Minibinder mutations against a DJ-1/PfpI domain-containing protein

The binder covers a mostly helical surface of its target, a DJ-1/PfpI domain-containing protein from an Opitutae bacterium, where leucines and serines lie among charged side chains. All structures and binding changes here are computed predictions, not measurements.

Target sequence: MQKSAIVLLATGFEEIEATCPIDLLRRADVSTTIASCEEGLLVAGRSGIKIEADRHLDQDLDKNHDMLVIPGGPAVFKLRNNLRILSLIHSFDENEKPIGAICAAPLLLLDSKVLRTRKHTAHGSVSDELPNLDTTQRVVQDENLTTSRGAGTAIEFGLGLIEVLHGKEKAKEIGHSIHAGTLPIREKRQ

Starting binder, 66 residues: MTLKEAIEQLIKEMKNPELKEKLKQLKKEFEESGVPDEDADEFFIELLAIVYEILKDKARRKKAAQ

Predicted complex (target, then binder):
Amino acid sequence: MQKSAIVLLATGFEEIEATCPIDLLRRADVSTTIASCEEGLLVAGRSGIKIEADRHLDQDLDKNHDMLVIPGGPAVFKLRNNLRILSLIHSFDENEKPIGAICAAPLLLLDSKVLRTRKHTAHGSVSDELPNLDTTQRVVQDENLTTSRGAGTAIEFGLGLIEVLHGKEKAKEIGHSIHAGTLPIREKRQ
Amino acid sequence: MTLKEAIEQLIKEMKNPELKEKLKQLKKEFEESGVPDEDADEFFIELLAIVYEILKDKARRKKAAQ
Repeated sequence: MQKSAIVLLATGFEEIEATCPIDLLRRADVSTTIASCEEGLLVAGRSGIKIEADRHLDQDLDKNHDMLVIPGGPAVFKLRNNLRILSLIHSFDENEKPIGAICAAPLLLLDSKVLRTRKHTAHGSVSDELPNLDTTQRVVQDENLTTSRGAGTAIEFGLGLIEVLHGKEKAKEIGHSIHAGTLPIREKRQ
Repeated sequence: MTLKEAIEQLIKEMKNPELKEKLKQLKKEFEESGVPDEDADEFFIELLAIVYEILKDKARRKKAAQ
């Protein structure tokens, strides 16, 4: 049946990291809910782009989503003390449900005690708290965790999430349709 | 915020008596353990499980009120 995902938005979210997985999961026919962690539905990103969430997070907790997606940005640091968010992450992991976390968001996997010894990556700026992060891969998957580096890897992150829910062939199809991959920005000078 | 402080705050705000009792029991067990906060991961994990129950209870009650 149709897969479902919930994407968390809190004030200061990274717009590329939020919109890439939302757009890509929806292209892959994943029912993707944008959930506000704030009191209201209109959430401002770190660069001032405001997104109206579909629901407040509390209104969505009785729904059975297949995947949890956590964008990065300055928002992450405020969420580190939010027991609501940490409990949600722990619940998804306890039920072996896929969790995607990009940029600084892998810190929340650490804070909720779900990271343990699993392989992961994150933004280079949080390496002091995640000394074992993998700096050689753009997307790292270990069990139900999918992690990625930041805005520059957000497309690959979203394609990785499609792969988790719908397999490699679907991810390849969507990646091709959006021209994902490496084309030179310009011809090399001679 | 310490683990004890987080539990106490939740107890103060908790309206559901069953969940409030779970929080009080967790606080009692933590205090009796003598375990310092830096070694209290198991109690913290149990707290997260109770917090998730609280969130689901609030969602159900809000839905029923509509």

The binder rests on its third helix. Its F44, I45, L48, V51, Y52 and L55 cover a patch that includes target L61, L83, L86, S87 and H90. Binder D41 and K63 form salt bridges with target K113 and D62, respectively. Each mutation is made on the best design so far, initially this one.

Design 1. Would D41A change how the binder is predicted to hold the target? Result: Yes, it is expected to bind far more weakly. Binder D41, in helix 3, lies against target K113 and pairs with its charge. The variant cannot be placed reliably, plausibly because alanine gives up that salt bridge.

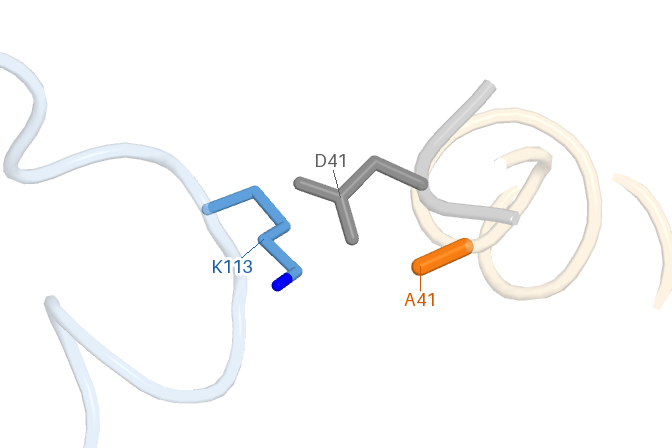
D41A beside target K113, with the old side chain in gray, the new one in orange and the target's residues in blue. The close-ups each come from a single predicted structure, whose polar contacts are dashed; some don't hold up in repeat predictions, and the text doesn't count them.

Design 2. Would switching to the A6G variant improve our hit? Result: No, it is a large predicted setback. Binder A6, in helix 1, only grazes target L83, and with glycine no dependable binding arrangement emerges. Glycine's flexibility may destabilize the helix.

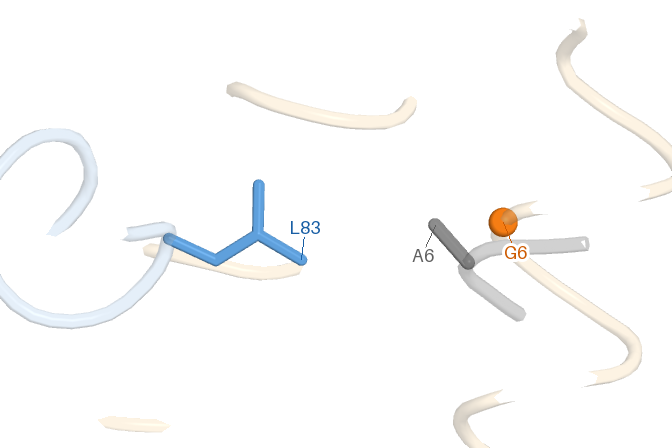
A6G near target L83, with the variant laid onto the earlier design's pose.

Design 3. Does L10A push predicted affinity up or down? Result: Far down. Binder L10, in helix 1, brushes target L83, while the alanine variant's placement is uncertain. So light a contact hardly explains the loss; leucine may also support the binder's own fold.

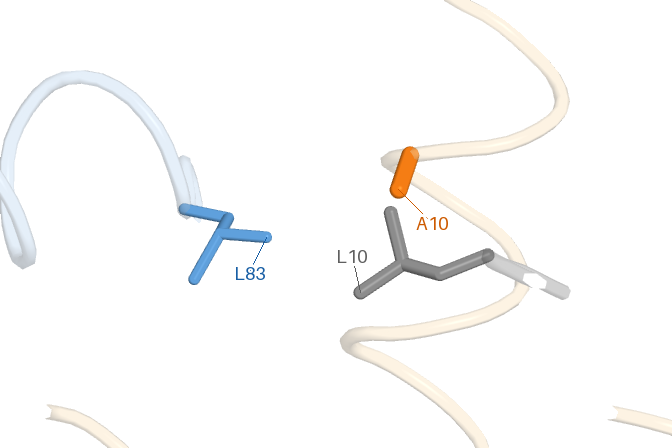
L10A near target L83.

Design 4. Would the A6K variant outcompete the best design so far? Result: No, it is predicted to lose heavily. Alanine's faint contact with target L83 gives way to an unreliable complex. A positive charge may be poorly suited to a spot beside that leucine.

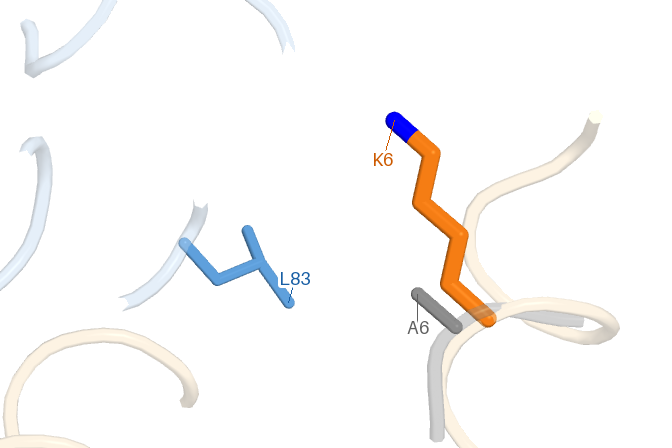
A6K near target L83, overlaid on the earlier design's pose.

Design 5. Does A59V make the binder stick better? Result: No, modelled binding is far worse. Binder A59, in helix 3, lightly meets target D58 and L61, and the valine variant finds no convincing fit. Its branched side chain may crowd this spot or strain the helix.

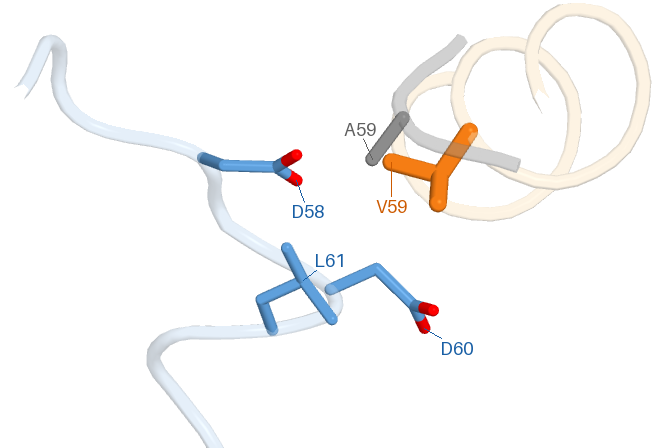
A59V with target D58, D60 and L61.

Design 6. How does binding shift, if at all, with K62F? Result: It shifts sharply downward in the prediction. Binder K62, in helix 3, just reaches target Q59, and the variant has no trustworthy placement. A bulky aromatic ring may not suit this polar edge.

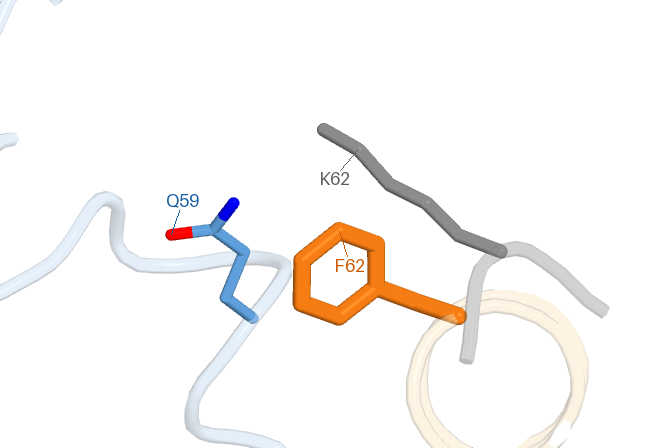
K62F near target Q59, overlaid on the earlier design's pose.

Design 7. Would K62Q leave the binder binding any differently? Result: No, essentially no differently, as computed. Glutamine keeps lysine's faint contact with target Q59 and also brushes target D58. A neutral polar side chain seems sufficient here, and the starting design remains the best so far.

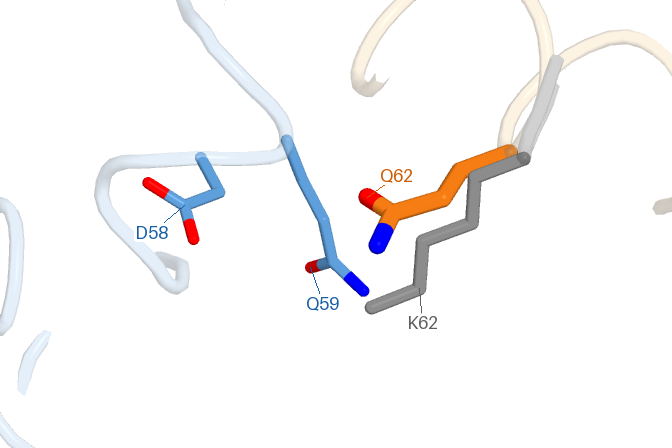
K62Q with target D58 and Q59.

Design 8. Would trading the best design so far for the F44L variant be an improvement? Result: No, a major setback is predicted. Binder F44, in helix 3, rests against target L83 and K113. With leucine the binding arrangement is uncertain, perhaps because the smaller side chain cannot span that space.

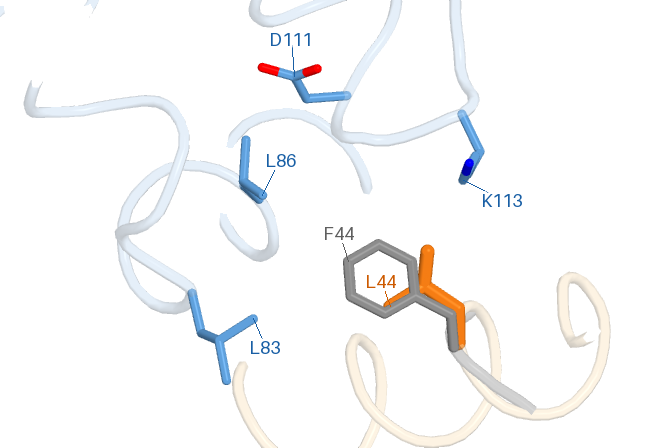
F44L with target L83, L86, D111 and K113, overlaid on the earlier design's pose.

Design 9. Which way does L55E push predicted affinity? Result: Up, by a wide margin. Binder L55, in helix 3, lies against target L61 and R84, while glutamate keeps only the R84 contact. Its negative charge probably suits the arginine's surroundings, although no salt bridge appears. L55E is carried forward.

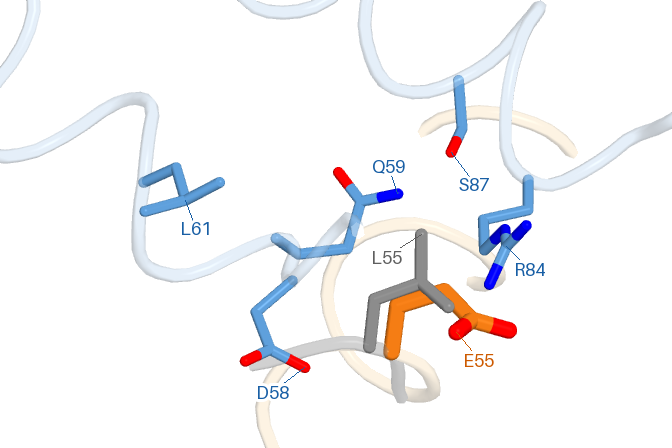
L55E with target D58, Q59, L61, R84 and S87.

Design 10. Would the E55D variant outcompete the best design so far? Result: No, it is expected to lose. Aspartate keeps the contact with target R84 and adds a salt bridge to it, while binder V51 also meets that arginine. These gains do not explain the decline; aspartate's weaker preference for helices might.

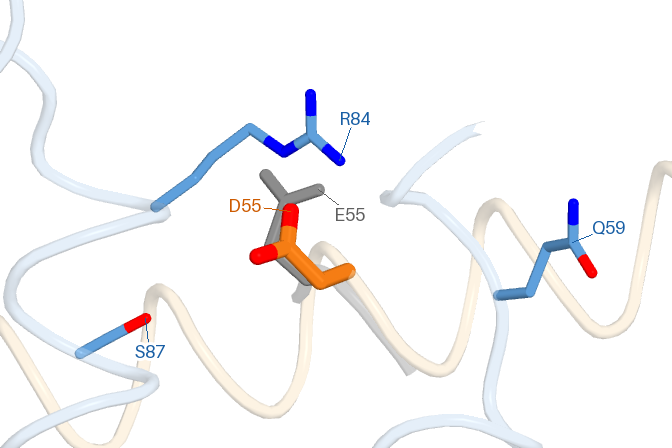
E55D with target Q59, R84 and S87.

Design 11. Does A6Q help the binder stick to the target? Result: No, predicted binding stays roughly where it was. In the L55E design, binder A6 has no consistent target contact, and glutamine only skims target L83, apparently too lightly to help. Binder E55 also comes near the like charge of target D58. The mutation is not kept.

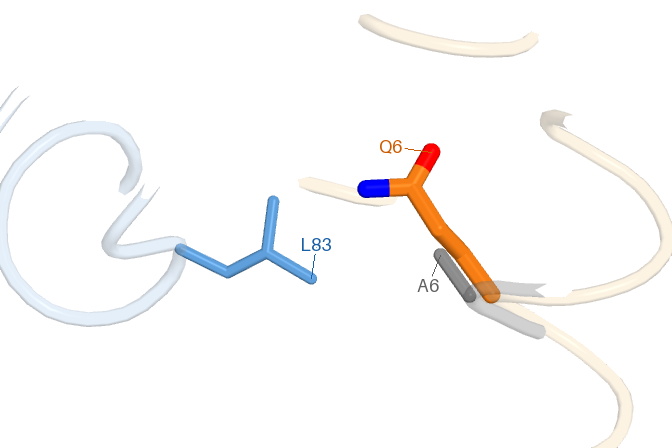
A6Q near target L83.

Design 12. What shift in binding, if any, comes with I45W? Result: A downward one, as modelled. Binder I45, in helix 3, sits against target H90 and K113. Tryptophan keeps both, reaches target R116, and hydrogen-bonds to the backbone of K113 and, through its own backbone, to H90. Elsewhere, binder F44 meets target S112, and binder Y52 hydrogen-bonds to the backbone of target L61. The added contacts leave the loss unexplained, though the large ring may be awkward to accommodate.

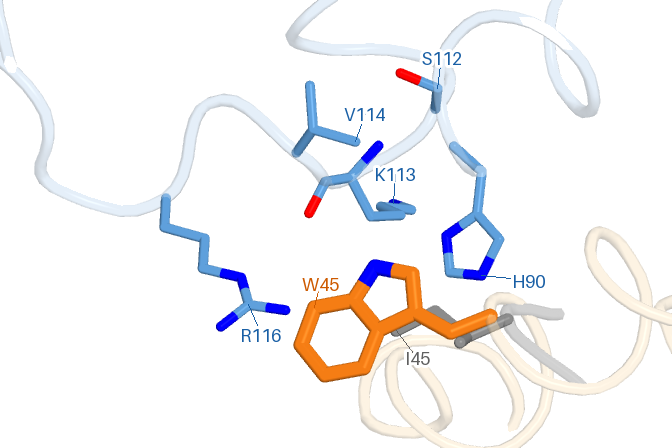
I45W with target H90, S112, K113, V114 and R116.

Design 13. Would L48Y alter how tightly the binder holds the target? Result: Yes, it is predicted to hold more weakly. Binder L48, in helix 3, nestles among target L86, S87, H90 and S112. Tyrosine retains these and hydrogen-bonds to the backbone of target D111. However, target L83 loses its contact with binder F44 and meets binder L10 instead, suggesting that the larger ring disturbs neighbouring packing.

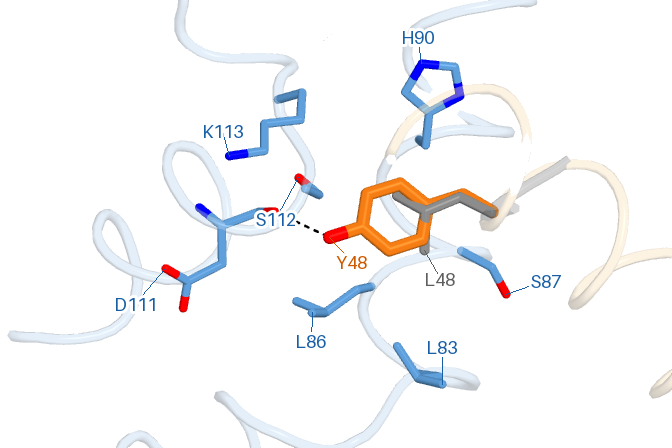
L48Y with target L83, L86, S87, H90, D111 and S112.

Design 14. Would adopting the L48I variant improve our hit? Result: No, it is a severe computed setback. Isoleucine still meets target S87, H90 and S112 but loses L86. Since it matches leucine in size, shape is the likely cause: branching next to the backbone may keep it from reaching that nonpolar partner.

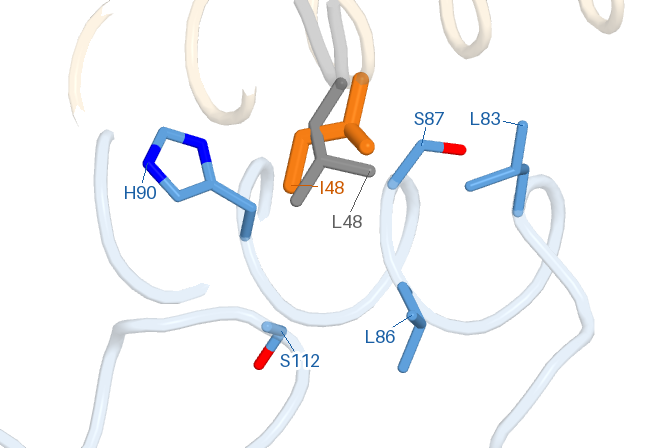
L48I with target L83, L86, S87, H90 and S112.

Design 15. Does V51F move expected affinity up or down? Result: Down. Binder V51, in helix 3, contacts target L83 and S87. Phenylalanine keeps both and adds target R84, which also forms a salt bridge with binder E55. The contacts offer no clear reason for the drop; the ring may simply be too bulky.

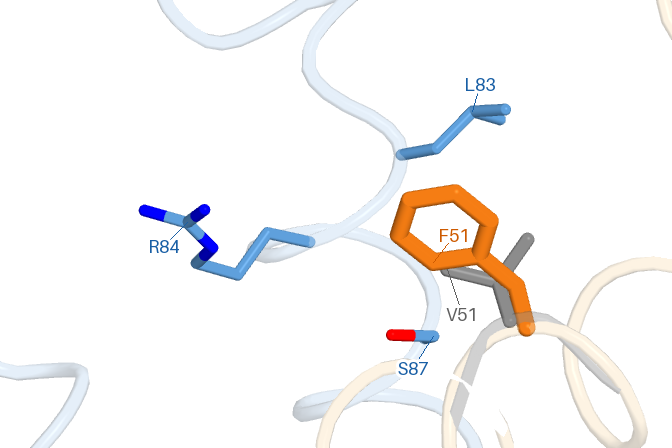
V51F with target L83, R84 and S87.

Design 16. Would the A6M variant beat the best design so far to the target? Result: Yes, it is predicted to bind better. Where binder A6 makes no lasting contact, methionine settles against target L83. A long, flexible, nonpolar side chain seems to suit this leucine in a way that glycine, lysine and glutamine do not. A6M is carried forward with L55E.

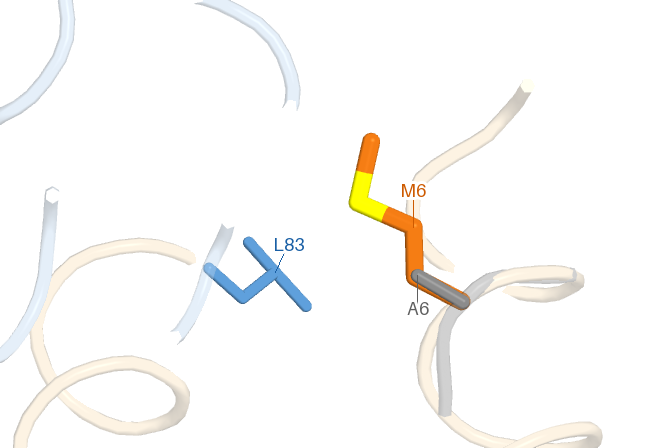
A6M near target L83.

Design 17. Does A49R make the binder stick better? Result: Yes, it improves modelled binding. Binder A49, in helix 3, has no regular target partner, whereas arginine lies along target H90 and E94 and forms a salt bridge with the latter. Its length and charge probably extend the interface. Binder K62 also gains a salt bridge with target D58. A49R is kept.

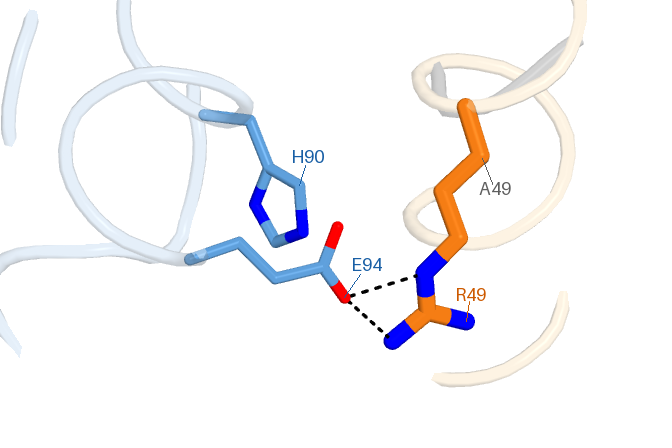
A49R with target H90 and E94.

The best design overall carries A6M, A49R and L55E. It is predicted to bind far better than the start, with a confidently modelled interface.

Final sequence: MTLKEMIEQLIKEMKNPELKEKLKQLKKEFEESGVPDEDADEFFIELLRIVYEIEKDKARRKKAAQ

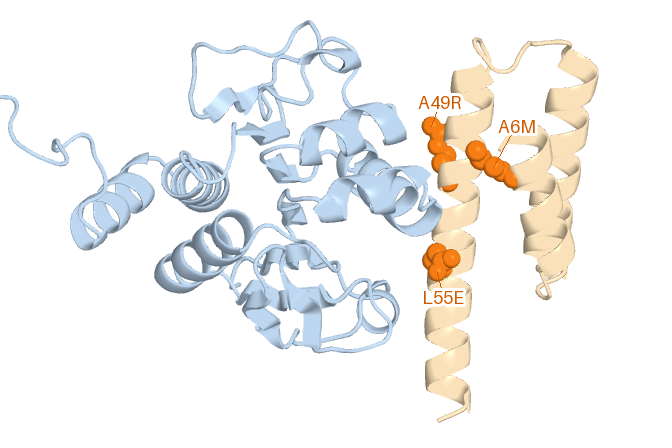
The whole final complex, with the target pale blue, the binder pale orange and the side chains of A6M, A49R and L55E as orange spheres.

Against this target, the predictions favor a closely fitted nonpolar face on binder helix 3: F44 against target L83 and K113, I45 against target H90, L48 reaching target L86, and compact V51 over target L83 and S87. From helix 1, they favor methionine at position 6 and retaining L10. Binder Y52 and K63 also contact the target, but no mutation tests them.

Around that face, they favor complementary charges: binder D41 by target K113, R49 by target E94, and E55 by target R84. Binder position 59 fares better as alanine than valine, and position 62 accepts polar lysine or glutamine. The predictions disfavor glycine or lysine at 6, leucine at 44, isoleucine at 48, shortening E55 to aspartate, and the aromatic replacements tried at 45, 48, 51 and 62, even where these add contacts.